# Side-chain swaps in a minibinder against an Agenet domain-containing protein

The target was an Agenet domain-containing protein from Mesangiospermae.

Target sequence: MVFRRGDQVEVSSKEDGFAGSYFPATVVSELTKEEYIVQYMTLLKEDKSGPLREIVAPDEIRPVPPEIPATGFNLRDRVDAFANDGWWVGKITGKIGAKYFVRFQSTGDEGAYSLSDLRVHQEYVNGKWVPS

Starting binder: KKSFALYLRIFKEKLKRVQSLLEELKEADKKGKISAEELEEIISANKSLYKSYEELKKAASEKDSKKLVEAFKELGEITRKLNEIKRKIQ

This is the structural model for those sequences.
Amino acid sequence: MVFRRGDQVEVSSKEDGFAGSYFPATVVSELTKEEYIVQYMTLLKEDKSGPLREIVAPDEIRPVPPEIPATGFNLRDRVDAFANDGWWVGKITGKIGAKYFVRFQSTGDEGAYSLSDLRVHQEYVNGKWVPS
Amino acid sequence: KKSFALYLRIFKEKLKRVQSLLEELKEADKKGKISAEELEEIISANKSLYKSYEELKKAASEKDSKKLVEAFKELGEITRKLNEIKRKIQ
């Protein structure tokens, strides 16, 4: 997939602690066939002077996944929870009232999230979205 | 790639969540909703939290993102155990 200036994308990382995270961003430019400059939607530079920009490789960037409507989730469903300005893959471990508990793959911690903060987890493989 | 400031911000927010959860469970204990066994688990989790907090302070002062992640993974089990108690008392 080729990305162009202005495309809305999600940026992943292989760094420990960020596995399974996807941060919303916009493509600023293609530097080379193997490098894109992205600007994060909400992540800031260390000095907080403005939005963070990074140079990322093609395997660190994907389109925004299509919306899959969900009225609820079941135990062990793989979901993404929106937290800390990004989407984090985890599994449903329980529910209290309207809140779902999600255990995160990256750090092993668990949080409680409303349905509006969750989405069906999808993998982007060879230009195709697949459910997981 | 990801800045140390981002690691620190994420980590502080997760720590605040554990602290909030502990406060919530302590209030539930005052209302008689916590069994003696669950109270022992909460006290043990609180001791573990203080230990993790000291490790986190050290990692933060050294700007060591790898140590932050390692310390946070230890905190993850504390969070899971406390949430299990919360689910049981609901």

Every structure here, and every gain, loss or lack of change in binding, was computed rather than measured.

## 1. Phe72→Val and Thr79→Glu

Applied to the starting binder, the first reference, Phe72→Val and Thr79→Glu were predicted to be highly detrimental to binding. In helix 3, Phe72 had rested against target Thr107, while Thr79 grazed target Glu110. The mutant could not be placed reliably on the target. Lost aromatic bulk or repulsion between glutamates might have been responsible. Neither swap was kept.

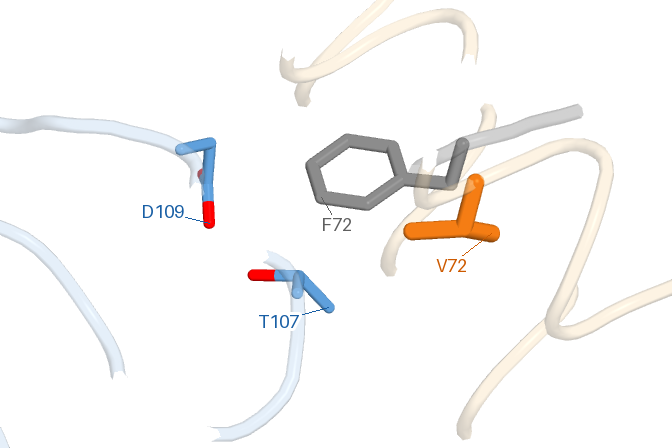
Phe72→Val, with the old side chain gray, the new one orange, and target Thr107 and Asp109 blue. In every panel, a dashed line is a polar contact in that particular model; a bond that most other predictions lack is treated as absent in the text.

## 2. Ser61→Lys and Gln90→Asn

The Ser61→Lys and Gln90→Asn swaps enhanced predicted affinity. Position 61, in helix 2, made no lasting contact in either form, and the terminal Asn90 lay against target Ile96 as glutamine had. Elsewhere, binder Arg80 gained a hydrogen bond to the backbone of target Gly108, and binder Lys86 settled against target Ile96 and Phe101, suggesting an indirect benefit. This mutant became the reference.

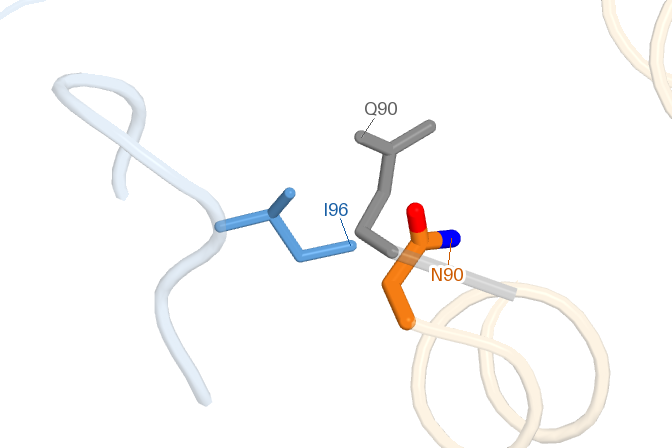
Gln90→Asn beside target Ile96.

## 3. Lys2→Arg, Thr79→Ser and Lys86→Tyr

When it came to Lys2→Arg, Thr79→Ser and Lys86→Tyr, modelled binding got better. Arg2 kept the hydrogen bond to target Tyr40 and the salt bridge to Glu54. Ser79 touched target Asp109 and bonded to the backbone of Glu110. Tyr86 inherited the packing against target Ile96 and Phe101, a hydrophobic patch that plausibly suited a ring better than a lysine. No swap could be credited separately, and all three were carried forward.

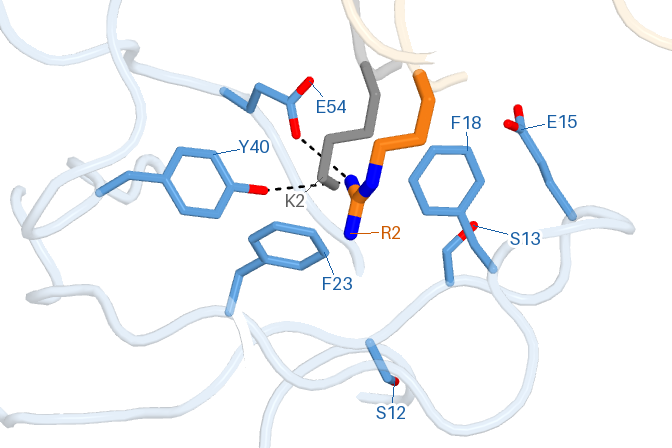
Lys2→Arg among target Glu15, Phe18, Tyr40 and Glu54.

## 4. Glu13→Ser and Glu23→Lys

The prediction was that Glu13→Ser with Glu23→Lys greatly weakened binding. In helix 1, Ser13 hydrogen-bonded to target Asn84, which glutamate had only brushed, while position 23 stayed off the interface. Binder Arg9 lost its bond to the backbone of that same Asn84, and binder Arg2 and Val69 lost packing against target Glu15 and Gly17, respectively. These changes hardly explained so large a drop. The reference stood.

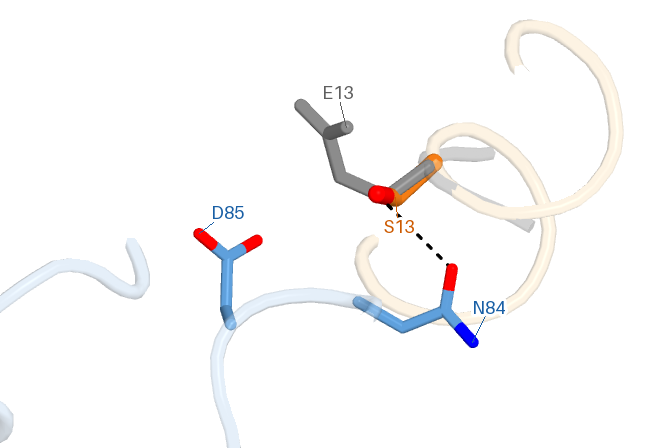
Glu13→Ser near target Asn84 and Asp85, with the old binder laid onto the new pose.

## 5. Ala5→Glu and Phe72→Leu

Applied to the reference, Ala5→Glu and Phe72→Leu were predicted to be neutral for binding. Glu5 put a negative charge beside target Glu46, where alanine had simply packed. Leu72 preserved the contact with target Thr107, suggesting that a large aliphatic side chain could stand in for the ring. Neither swap was adopted.

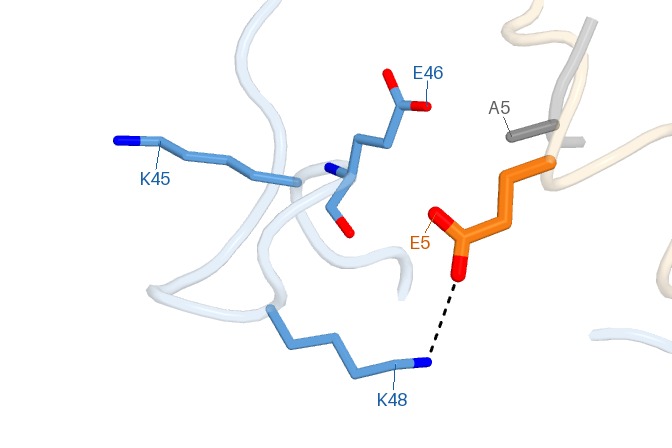
Ala5→Glu near target Lys45, Glu46 and Lys48.

## 6. Leu6→Phe

The Leu6→Phe swap was neutral with respect to computed affinity. Leucine had touched target Phe18 and Leu43; the larger ring left Phe18, kept Leu43 and reached Phe23, Tyr40 and Glu54. The binder shifted, and its Arg2 exchanged target Glu15 and Phe18 for Val11 and Val56. Gains and losses apparently cancelled, and the reference remained.

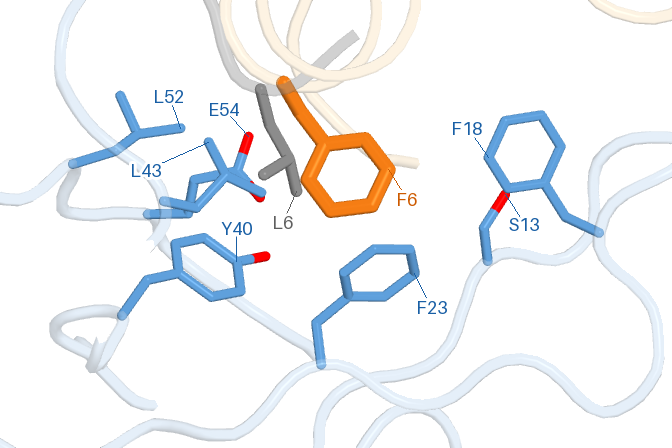
Leu6→Phe among target Phe18, Phe23, Tyr40 and Leu43, with the old binder laid onto the new pose.

## 7. Asn83→Thr

With Asn83→Thr, predicted binding got worse. Both side chains lay against target Phe101 and Glu110, but distant links disappeared, including binder Arg2 to target Tyr40 and binder Glu77 to target Arg103. Threonine branches close to the backbone and may have altered how helix 3 sat. Asn83 was retained.

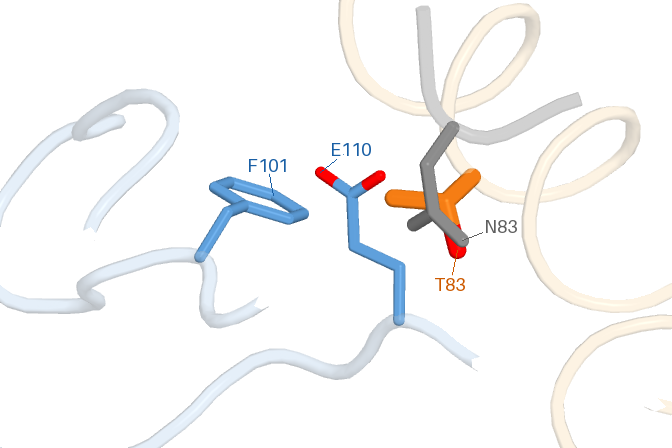
Asn83→Thr beside target Phe101 and Glu110.

## 8. Leu6→Phe and Arg80→Lys

The estimate was that Leu6→Phe with Arg80→Lys left binding about unchanged. The binder again shifted as Phe6 met target Phe23 and Tyr40. Arg80 had sat against the like-charged target Arg103, whereas Lys80 bonded through its backbone to target Asp109. Any relief of repulsion brought no net benefit, and the mutant was set aside.

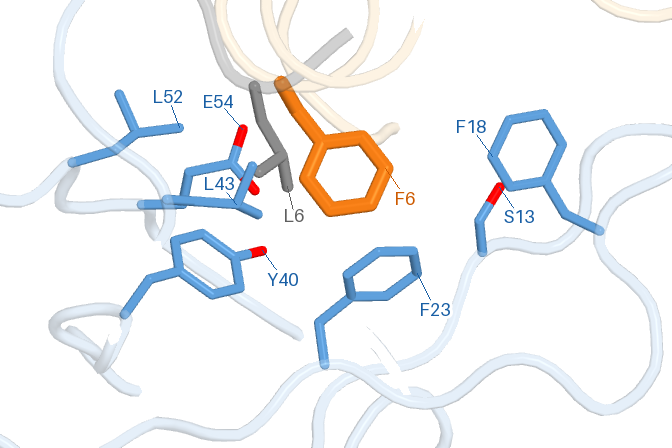
Leu6→Phe near target Phe23, Tyr40 and Leu43, with the old binder laid onto the new pose.

## 9. Arg9→Leu, Ser79→Met and Arg87→Ala

Together, Arg9→Leu, Ser79→Met and Arg87→Ala were predicted to be severely detrimental to binding. Arg9 had formed a salt bridge with target Asp85, and Ser79 had bonded to the backbone of target Glu110. Arg87 had paired with that glutamate, bonded to target Thr93 and leaned on Ile96 and Phe101. No trustworthy bound arrangement emerged, perhaps because so much polar anchoring went at once. All three swaps were dropped.

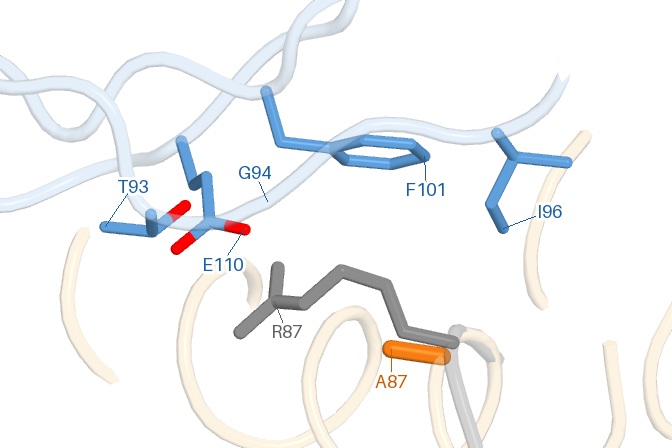
Arg87→Ala near target Thr93, Ile96, Phe101 and Glu110, with the mutant laid onto the earlier pose.

## 10. Leu6→Phe and Gly76→Ala

The Leu6→Phe and Gly76→Ala swaps enhanced modelled affinity. Phe6 reached target Phe23 and Tyr40 with the familiar shift, and Ala76 pressed against target Thr107 and Asp109, which glycine had scarcely reached. Since Phe6 alone had been neutral, alanine made the difference in this pairing, probably by filling a small gap or steadying helix 3. Both swaps entered the reference.

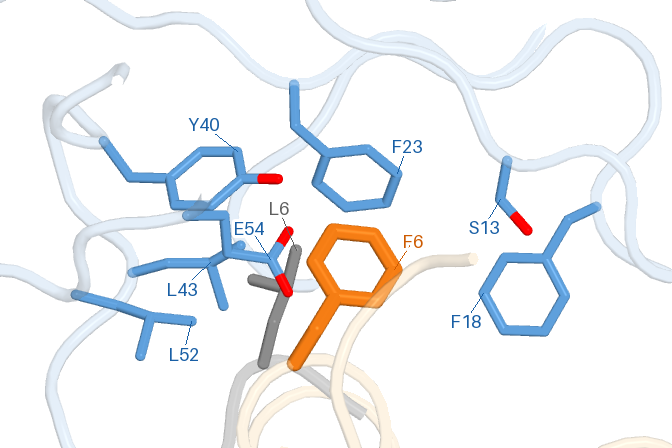
Leu6→Phe beside target Phe23, Tyr40, Leu43 and Glu54, with the old binder laid onto the new pose.

## 11. Arg9→Asn

When it came to Arg9→Asn, computed binding got better. In the shifted pose, Arg9 no longer paired with target Asp85 and instead lay near the positive Lys48. Asn9 kept the packing against target Leu43 and hydrogen-bonded to the backbone of Leu44. A short, neutral amide thus seemed to trade repulsion for a useful bond, and it was carried forward.

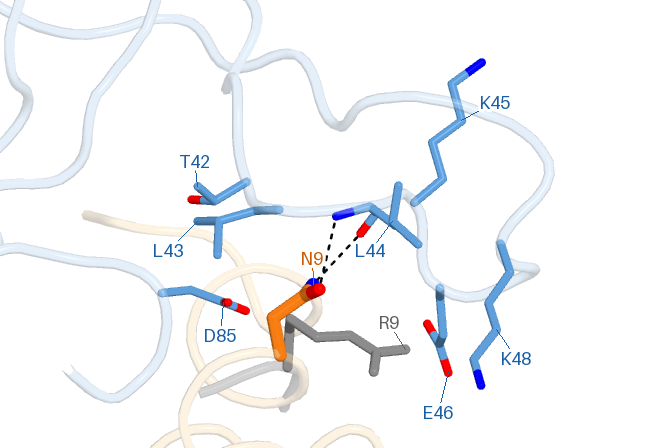
Arg9→Asn near target Leu43, Leu44, Lys48 and Asp85.

## 12. Glu13→Ser and Glu23→Lys

The prediction was that Glu13→Ser with Glu23→Lys left binding essentially unchanged. Ser13 still touched target Asn84 but gave up both packing and charge repulsion at Asp85, possibly an even trade. Position 23 again had no stable contact. The pair was not kept, but its much heavier cost in mutant 4 showed how strongly an outcome depended on the surrounding design.

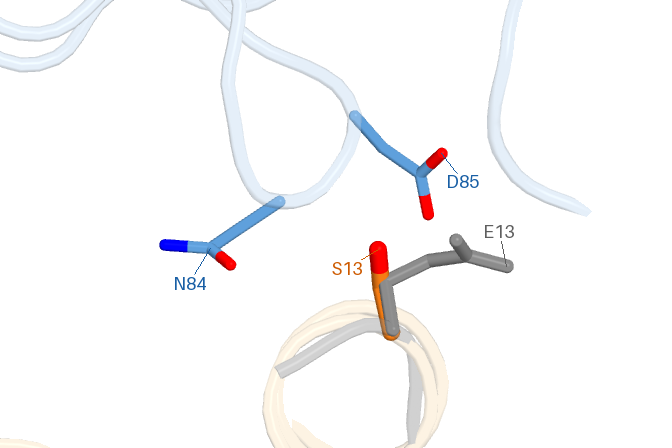
Glu13→Ser beside target Asn84 and Asp85.

## 13. Asn9→Ala and Ala76→Gly

Applied to this binder, Asn9→Ala and Ala76→Gly were predicted to be detrimental to binding. Ala9 could not make the bond to target Leu44 and only skimmed Leu43. Gly76 lost target Thr107 and hardly reached Asp109. Both losses fitted the earlier gains at these positions, though their shares could not be separated. The reference held.

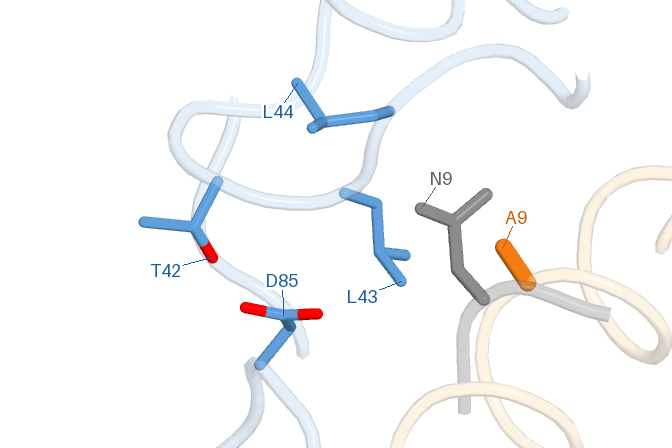
Asn9→Ala near target Thr42, Leu43 and Leu44.

## 14. Ile10→Leu and Glu13→Ile

The Ile10→Leu and Glu13→Ile swaps reduced expected affinity. Leu10 still met target Phe18 and Phe23 and added Asn84, while Ile13 stayed against target Asn84 and Asp85. Covering those polar groups with hydrocarbon may have been costly, or leucine's different shape may have nudged helix 1, whose Arg17 lost its hydrogen bond to target Tyr113. Neither swap was retained.

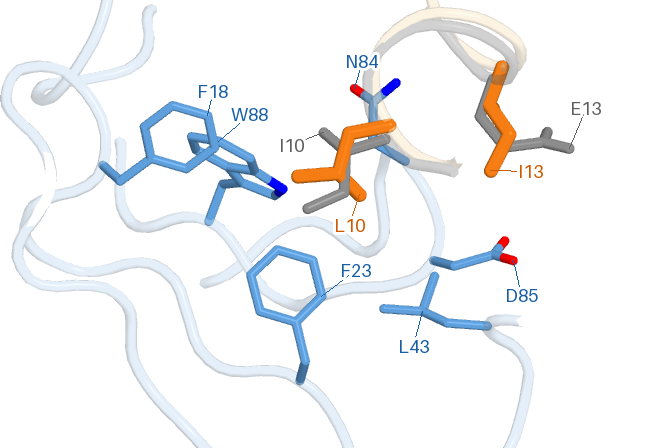
Ile10→Leu and Glu13→Ile among target Phe18, Phe23, Asn84 and Asp85.

## 15. Glu13→Ser, Arg17→Gly and Arg80→Lys

With Glu13→Ser, Arg17→Gly and Arg80→Lys, modelled binding stayed about where it was. Ser13 kept touching target Asn84, and Lys80 reproduced arginine's packing and backbone bond with target Asp109. Gly17 gave up hydrogen bonds to target Ala112 and Tyr113, so these either mattered little or were offset by the other swaps. The reference was unchanged.

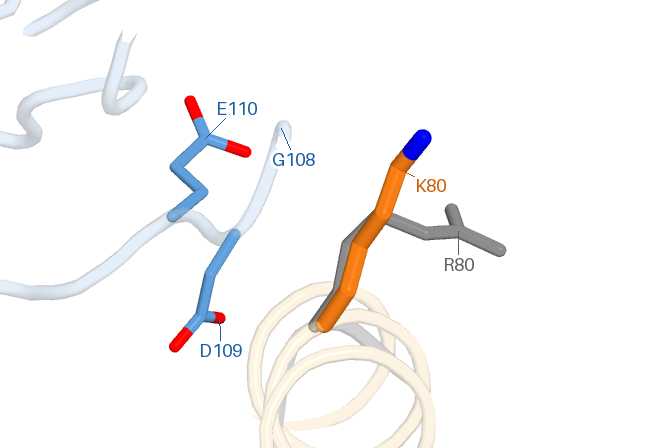
Arg80→Lys beside target Gly108, Asp109 and Glu110.

## 16. Ile10→Pro and Arg80→Lys

The estimate was that Ile10→Pro with Arg80→Lys weakened binding. Pro10 kept contact with target Phe18 and Phe23, while Lys80 touched target Asp109 without the backbone bond. Proline lacks the amide hydrogen that a helix needs, making it the likelier cause, especially as Lys80 had appeared in neutral mutants. Both swaps were discarded.

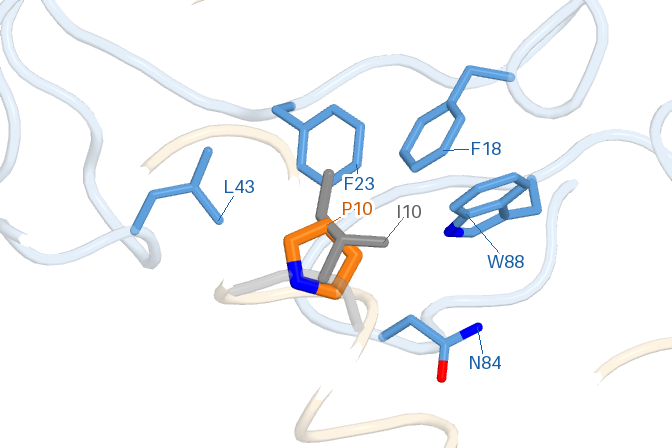
Ile10→Pro near target Phe18, Phe23 and Asn84.

## 17. Phe6→Leu

Applied to the reference, Phe6→Leu was predicted to be detrimental to binding. Leucine held target Tyr40 and Leu43 but lost Ser13 and Phe23, and binder Arg2 let go of target Ile55 and Val56. Although neutral when first tried, the ring now appeared to support the shifted interface. Phe6 stayed.

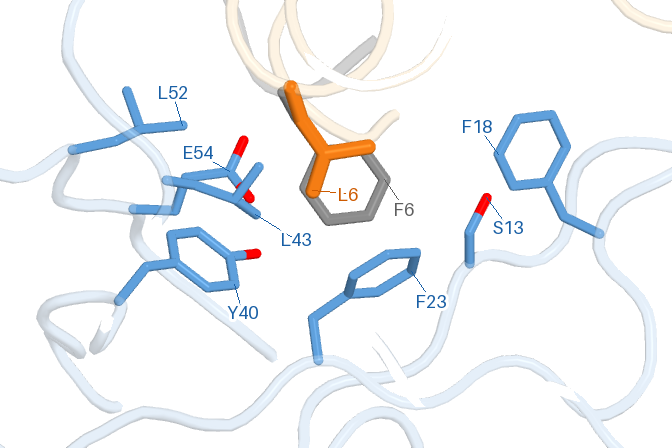
Phe6→Leu among target Ser13, Phe23, Tyr40 and Leu43.

## The final design and what the target favored

Mutant 11 was the best overall, with predicted binding far better than at the start. It carried Lys2→Arg, Leu6→Phe, Arg9→Asn, Ser61→Lys, Gly76→Ala, Thr79→Ser, Lys86→Tyr and Gln90→Asn.

Final binder: KRSFAFYLNIFKEKLKRVQSLLEELKEADKKGKISAEELEEIISANKSLYKSYEELKKAAKEKDSKKLVEAFKELAEISRKLNEIYRKIN

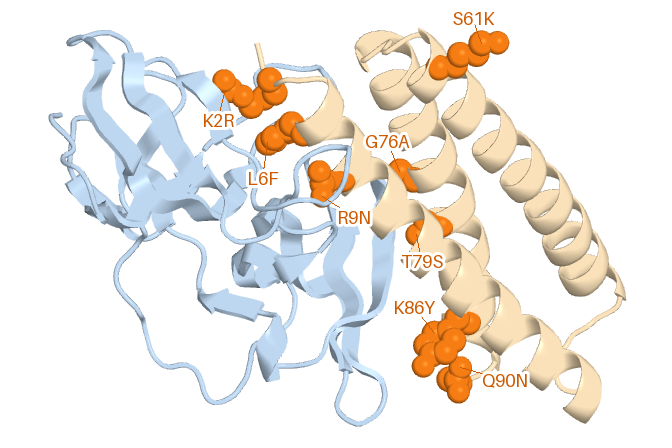
The final complex, with the target pale blue, the binder pale orange and side chains that differ from the start as orange spheres.

Along binder helix 1, the predictions favored an aromatic ring at position 6 against target Phe23, Tyr40 and Leu43, a short, neutral hydrogen-bonding group at 9 for the backbone of target Leu44, and isoleucine at 10 against target Phe18 and Phe23. Just before that helix, Arg2 paired with target Glu54 and Glu60.

Along binder helix 3, they favored a large hydrophobic residue at 72, alanine at 76 against target Thr107 and Asp109, and asparagine over threonine at 83. Ser79, Tyr86 and Arg87 supplied polar bonds around target Asp109 and Glu110 and packing over Ile96 and Phe101. The evidence was cleanest for binder positions 6, 9, 76 and 83, since the effects of the others were never isolated.

The predictions argued against shrinking Phe6 in the final pose and, less certainly, against proline in helix 1, glycine at 76, valine at 72, an acidic or bulky residue at 79, and removing Arg87. They also favored rechecking charges whenever the binder moved, because an arginine that formed a salt bridge in one pose faced a like charge in the next.